User: What surface does the binder cover on this CopY family transcriptional regulator from Candidatus Roizmanbacteria?

Target: METRVLGDLEQQVMNIVWKCNGCSVRDVVIEIKKKKKIAYTTVATILQRLFDKKVVDRKVQKKGYWYFPRISKESYIKTLAKSFLQKMTHSFGDVAIASFAESLESLPKDKKKYLLQLLKNQK

Starting binder, 72 residues: EEEEEEEISEEEFEELLEMIEKYGKDGKNGKLIAKGFRAQIRYLKRRLGDDEETNATIRQAMLEEFLKLLNQ

Structure prediction before any mutation:
């Protein structure tokens, strides 16, 4: 499954949307302007793109839309981590898995215990 | 006893990467795996933020997804 990496400005906008619980275009503009100049229309266009990609959702308010996350930051990070690791194992294959298994035997006992707990919780 | 405190700390994760890097018969596989993890984490921090909450989420996601691949 293809992972959709956000563009640089899209990511900057999305980072703000994850911090607010319902934000307008103006709310996002105010936050970005703390660091650089940006036009209201540029932010509005980016939020529309994020909505079209189903990354944000929106609802009508009196003077426009309020935007909020459709995917959580955690879920987005998990998706990128999964994609990265699938590419890594595709490149390294069984050698990568064998190498990690050998590393587990070399871990300190407290770290081994922690990893075993993580494996148990994945069921 | 089942507990909810299961997030890997920055120190624990770095220790794990150091062990992965050190382990391996010829040293290549462990170093490549650790290098890949560090590069991806650096990339994610640059794009998503370098605050403590974000860093913890990145570490946990990377570890959990790797463990899932090991279970397949």
């Amino acid at each position: 499954m293809e992972t959709r990496v956000l563009g640089d400005l899209e990511q900057q906008v999305m980072n703000i949307v994850w911090k607010c619980n319902g934000c307008s275009v103006r709310d996002v503009v105010i936050e970005i302007k703390k660091k650089k100049k940006i036009a209201y229309t540029t932010v509005a266009t980016i939020l529309q793109r994020l909505f079209d990609k189903k990354v944000v959702d929106r609802k009508v308010q009196k003077k426009g839309y309020w935007y909020f996350p459709r995917i959580s930051k955690e879920s987005y990070i998990k998706t990128l981590a999964k994609s990265f690791l699938q590419k890594m194992t595709h490149s390294f294959g069984d050698v990568a898995i064998a190498s990690f298994a050998e590393s587990l035997e070399s871990l300190p006992k407290d770290k081994k215990k922690y990893l075993l707990q993580l494996l148990k919780n994945q069921k | 006893e089942e507990e909810e405190e299961e997030e890997i700390s920055e120190e624990e994760f770095e220790e794990l990467l150091e062990m992965i890097e050190k382990y391996g018969k010829d040293g290549k596989n462990g170093k490549l795996i650790a290098k890949g993890f560090r590069a991806q984490i650096r990339y994610l921090k640059r794009r998503l933020g370098d605050d403590e909450e974000t860093n913890a989420t990145i570490r946990q996601a990377m570890l959990e997804e790797f463990l899932k691949l090991l279970n397949q």

Model: A mostly helical surface, where hydrophobic target residues such as I77, F84 and F100 are interspersed with charged ones. All structures and outcomes here are computed, and none has been measured. Each trial is compared with the reference, the best design so far.

User: True or false: E12L, I58L and L70F together would favor binding.

Model: False; they are predicted to disfavor it. Binder L12 reaches target Y114, F70 meets target F100, A101 and L104, and position 58 stays against target I77. But binder E64 loses its salt bridge to target K78, which may offset the added hydrophobic contact.

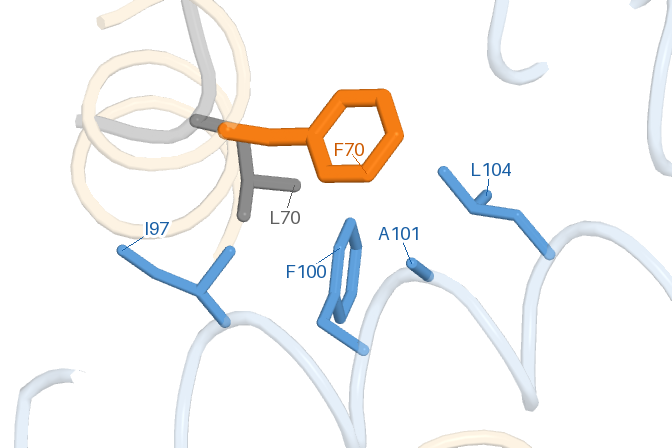
L70F by target F100, A101 and L104, with the old side chain gray, the new orange and the target blue. In every panel, a dashed line is a polar contact in that particular model; only those that persist from model to model count as bonds in the text.

User: Are L48H and L69I expected to enhance or reduce affinity?

Model: Expected to reduce it sharply. In helix 2, binder H48 keeps leucine's contacts with target W18, Y76 and I77 and adds a hydrogen bond to target Q11. Binder I69 still touches target L85. Burying a polar ring could be costly, though neither swap is isolated.

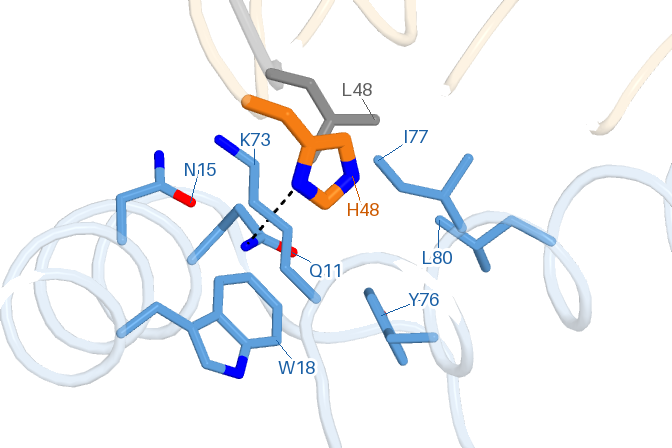
L48H among target Q11, W18, Y76 and I77.

User: Pick the word for predicted binding with F37I, R47K and L67M: stronger or weaker?

Model: Weaker. The smaller binder I37 leaves target L85 and only grazes M88. Binder K47 lacks arginine's salt bridge to target D8, while M67 trades target L118 for K123. The first two losses are plausible causes.

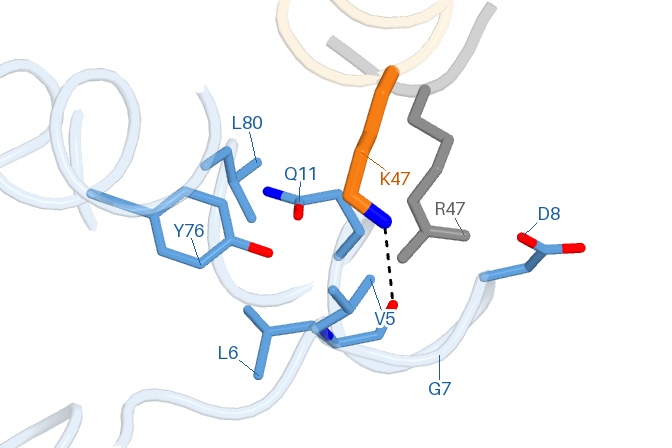
R47K near target L6, D8 and Q11.

User: Would G24E, K68M and L69D bind better or worse?

Model: Worse than the reference, by prediction. Binder E24 gains a hydrogen bond to target S99, and position 68 remains without a steady partner. Binder D69 hydrogen-bonds to target T89 but abandons L85, perhaps a poor exchange for nonpolar contact.

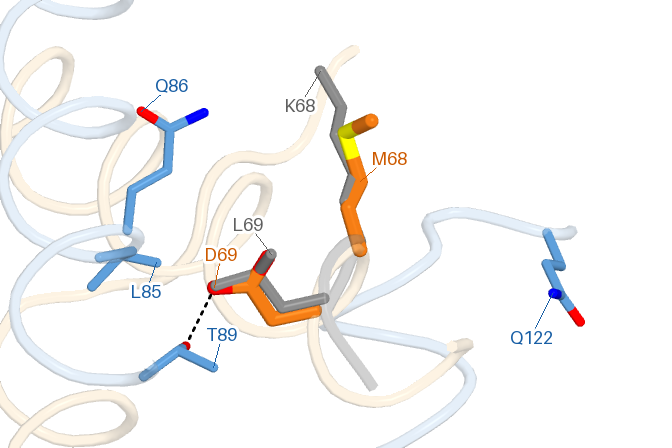
L69D and K68M with target L85, T89 and Q122.

User: Gain, loss or no change from E6Q and E7D?

Model: No predicted change. Binder position 6 gives up its hydrogen bond to target N121, and neither loop residue now has a lasting contact. That bond seems dispensable.

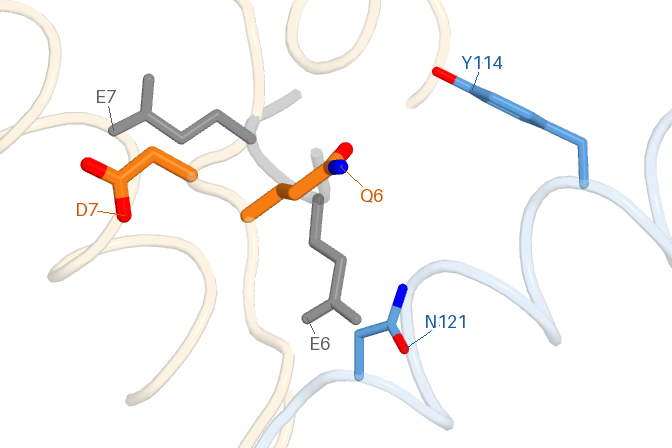
E6Q and E7D near target Y114 and N121.

User: Are L32R and L48I harmful or helpful?

Model: Roughly neutral in the model. Binder R32 still lies against target F92, presumably using its aliphatic stem. Binder I48 loses target W18 and the backbone hydrogen bond to K73, but keeps a hydrophobic group against Y76 and I77.

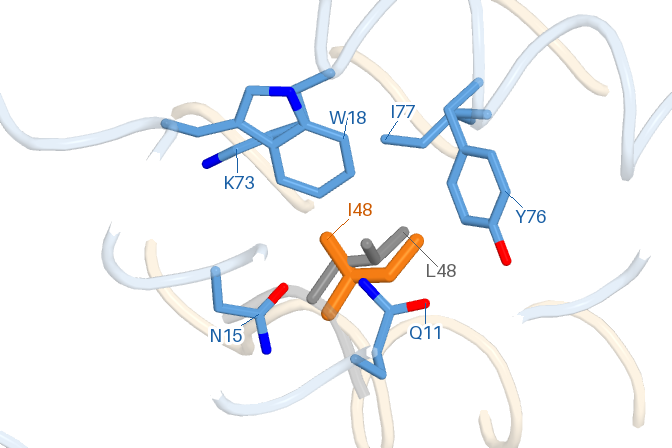
L48I beside target W18, K73, Y76 and I77.

User: True or false: E15Y with I58M would favor binding.

Model: False; the prediction is weaker binding. Binder position 15, which only brushed target K111, now rests on L107 and P108, and binder M58 retains target I77. However, binder L44 loses target L80, and binder E64 exchanges its target K78 salt bridge for a hydrogen bond to Q122. Those losses may outweigh the new ring.

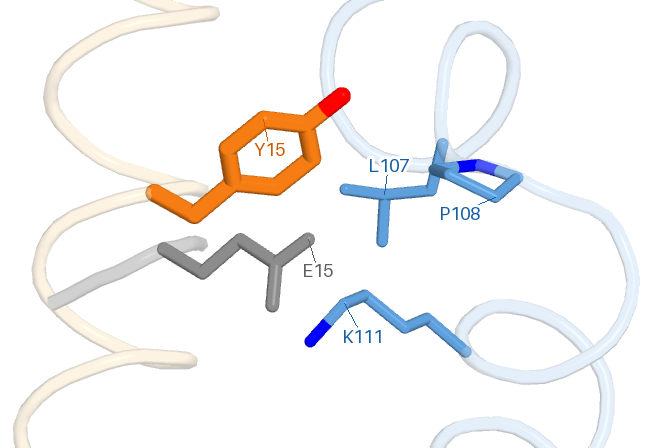
E15Y by target L107, P108 and K111.

User: Should N29S and G30Q enhance or reduce affinity?

Model: They are expected to reduce it. Neither position had a steady contact, and binder Q30 now meets target A98 and S99. The pose shifts, separating binder I20 from target F100 and binder L32 from target F92. Glutamine may need room that glycine did not.

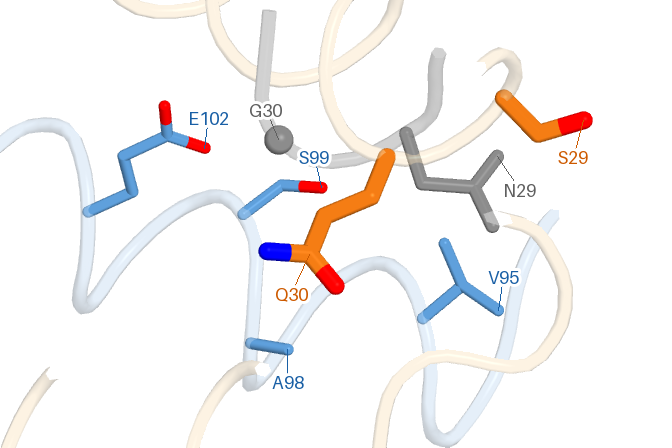
G30Q and N29S near target A98 and S99.

User: Stronger or weaker with I8R and L63F?

Model: Weaker, as modelled. Binder F63 extends its contact from target L118 to L115 and L119, while binder position 8 loses only a faint touch on target Y114. The contacts don't explain the drop.

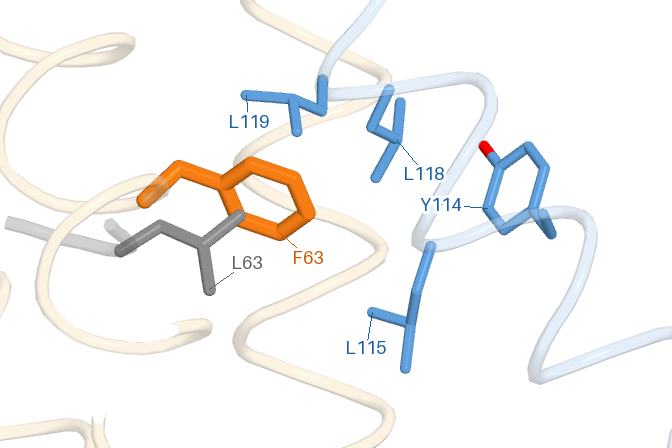
L63F against target L115, L118 and L119.

User: Would M19K with Q40E bind better or worse?

Model: Better, the prediction says, so this becomes the reference. In helix 1, binder position 19 moves from target L107 to S103 and S106, polar neighbors that may suit lysine. Binder E40 stays against target F84, and binder E12 gains a salt bridge to target K111. The credit cannot be divided between the swaps.

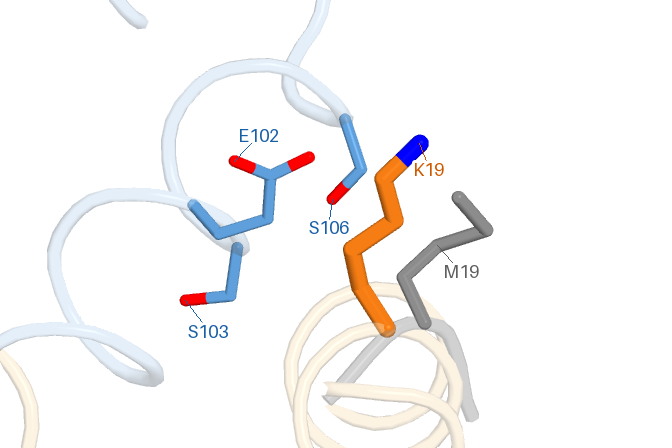
M19K near target S103 and S106, with the old binder laid onto the new pose.

User: Gain, loss or no change from L16M, L67M and L69K?

Model: A predicted gain, and all three carry forward. Binder M16 trades target L104 for F100. In helix 3, binder M67 adds target F100 and L116 to L104, L115 and L119, while binder K69 keeps target L85 and trades T89 for I97. Flexible chains may fit this hydrophobic surface well. Yet L67M also appeared in a weaker variant, so context probably matters.

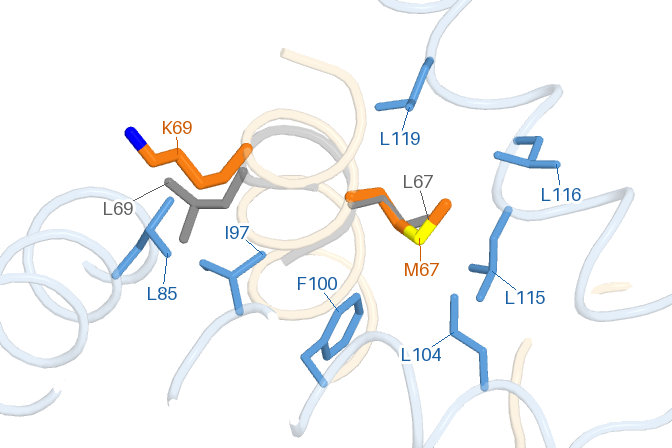
L67M and L69K with target L85, I97, F100 and L116.

User: Do E15R, R47K and M62I harm or help?

Model: Neither, computationally. Binder position 15 still skims target S106, and position 62 stays on target F84. Binder K47 loses the hydrogen bond to the target L6 backbone but this time keeps the D8 salt bridge, which may explain the tolerance.

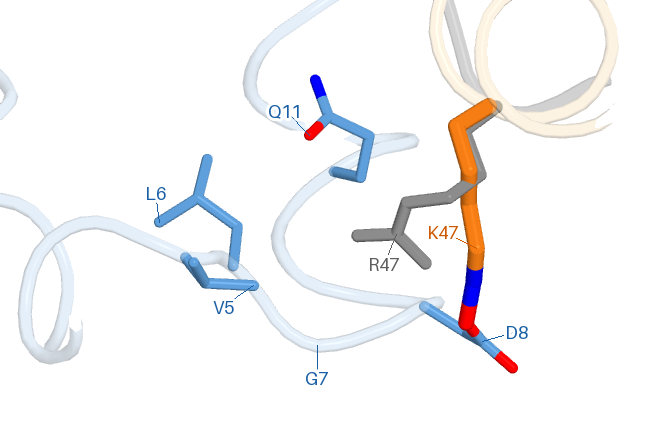
R47K beside target L6, D8 and Q11.

User: True or false: L32N, E40D and K68R would favor binding.

Model: False; they are predicted to weaken it. Binder N32 and D40 retain target F92 and F84 respectively, while binder R68 leaves target L119 to hydrogen-bond with Q122. Binder F37, M62 and F66 all lose target F84, and binder Y43 and L44 take over, possibly a poorer arrangement around that ring.

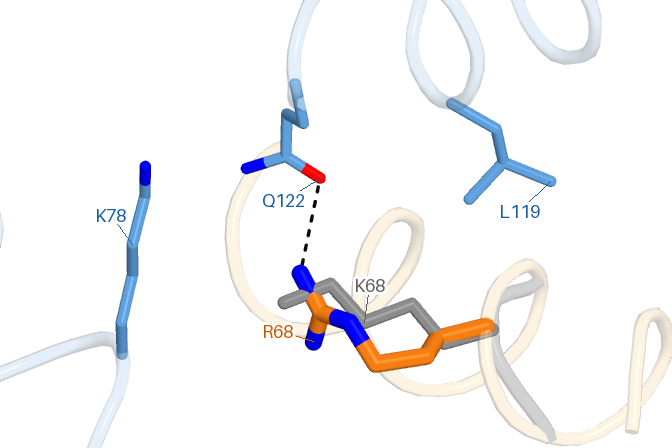
R68, from the K68R swap, near target L119 and Q122.

User: Are F37W, K68V and N71V expected to enhance or reduce affinity?

Model: Expected to do neither. Binder W37 keeps target F84 and exchanges M88 for F100. Both valines keep their positions' contact with target L119, and binder V68 adds target Q122. A larger aromatic appears to fit without evident benefit.

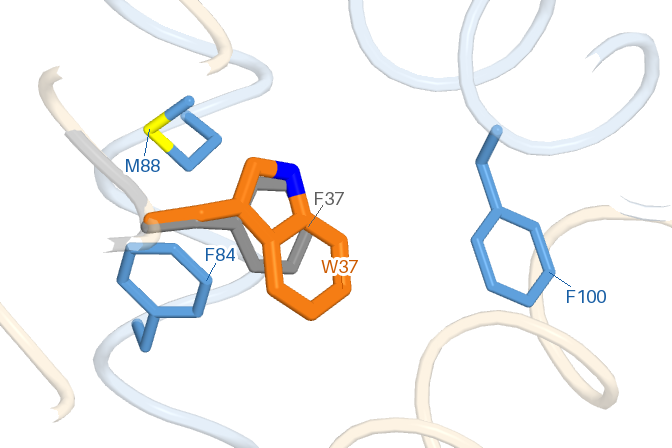
F37W among target F84, M88 and F100.

User: Stronger or weaker with G36A and T57L?

Model: About equal in predicted strength. Binder position 36 goes from grazing target F84 to touching M88, and binder L57 adds target K73 to E74 and I77. The extra contact apparently earns little.

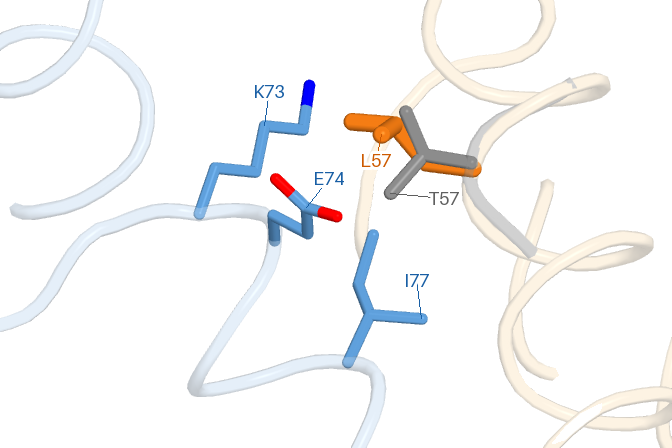
T57L by target K73, E74 and I77.

User: Would E6N, E7L and T57L bind better or worse?

Model: About the same as the reference, by prediction. Binder L57 again adds target K73, and binder N6 stays on target Y114. Binder L7 keeps the hydrogen bond to target K111, which uses backbone and so needs no particular side chain.

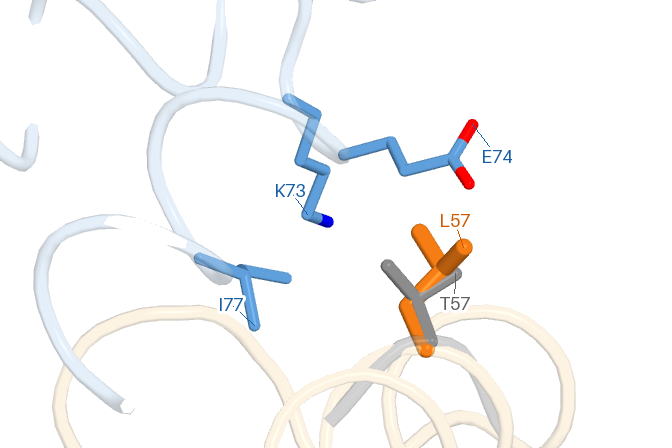
T57L alongside target K73, E74 and I77.

User: Which design comes out best overall?

Model: The one carrying L16M, M19K, Q40E, L67M and L69K. It is predicted to bind better than the start, with a confidently modelled interface.

Final binder: EEEEEEEISEEEFEEMLEKIEKYGKDGKNGKLIAKGFRAEIRYLKRRLGDDEETNATIRQAMLEEFMKKLNQ

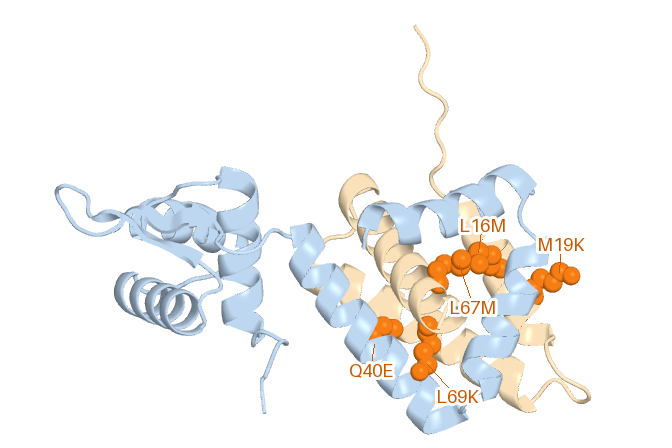
The final complex, target pale blue and binder pale orange, with changed side chains as orange spheres.

User: What does this target want from a binder?

Model: The predictions favor broad hydrophobic coverage with charged partners alongside, though combined swaps leave individual contributions uncertain. At the binder's center, they favor an aromatic at 37 and phenylalanine at 66 around target F84. Methionines at binder 16 and 67 suit target F100, and leucine or isoleucine at binder 48 suits target Y76 and I77. Lysine fits binder 19, by target S103, and 69, across target L85 and I97. Keep a positive charge at binder 47 for target D8, and glutamates at binder 12 and 64 for target K111 and K78.

Binder positions 6, 7 and 57 look tolerant. The predictions discourage variants with histidine at binder 48, aspartate at 69, a smaller side chain at 37 or glutamine at 30, and added bulk that comes at the expense of existing contacts.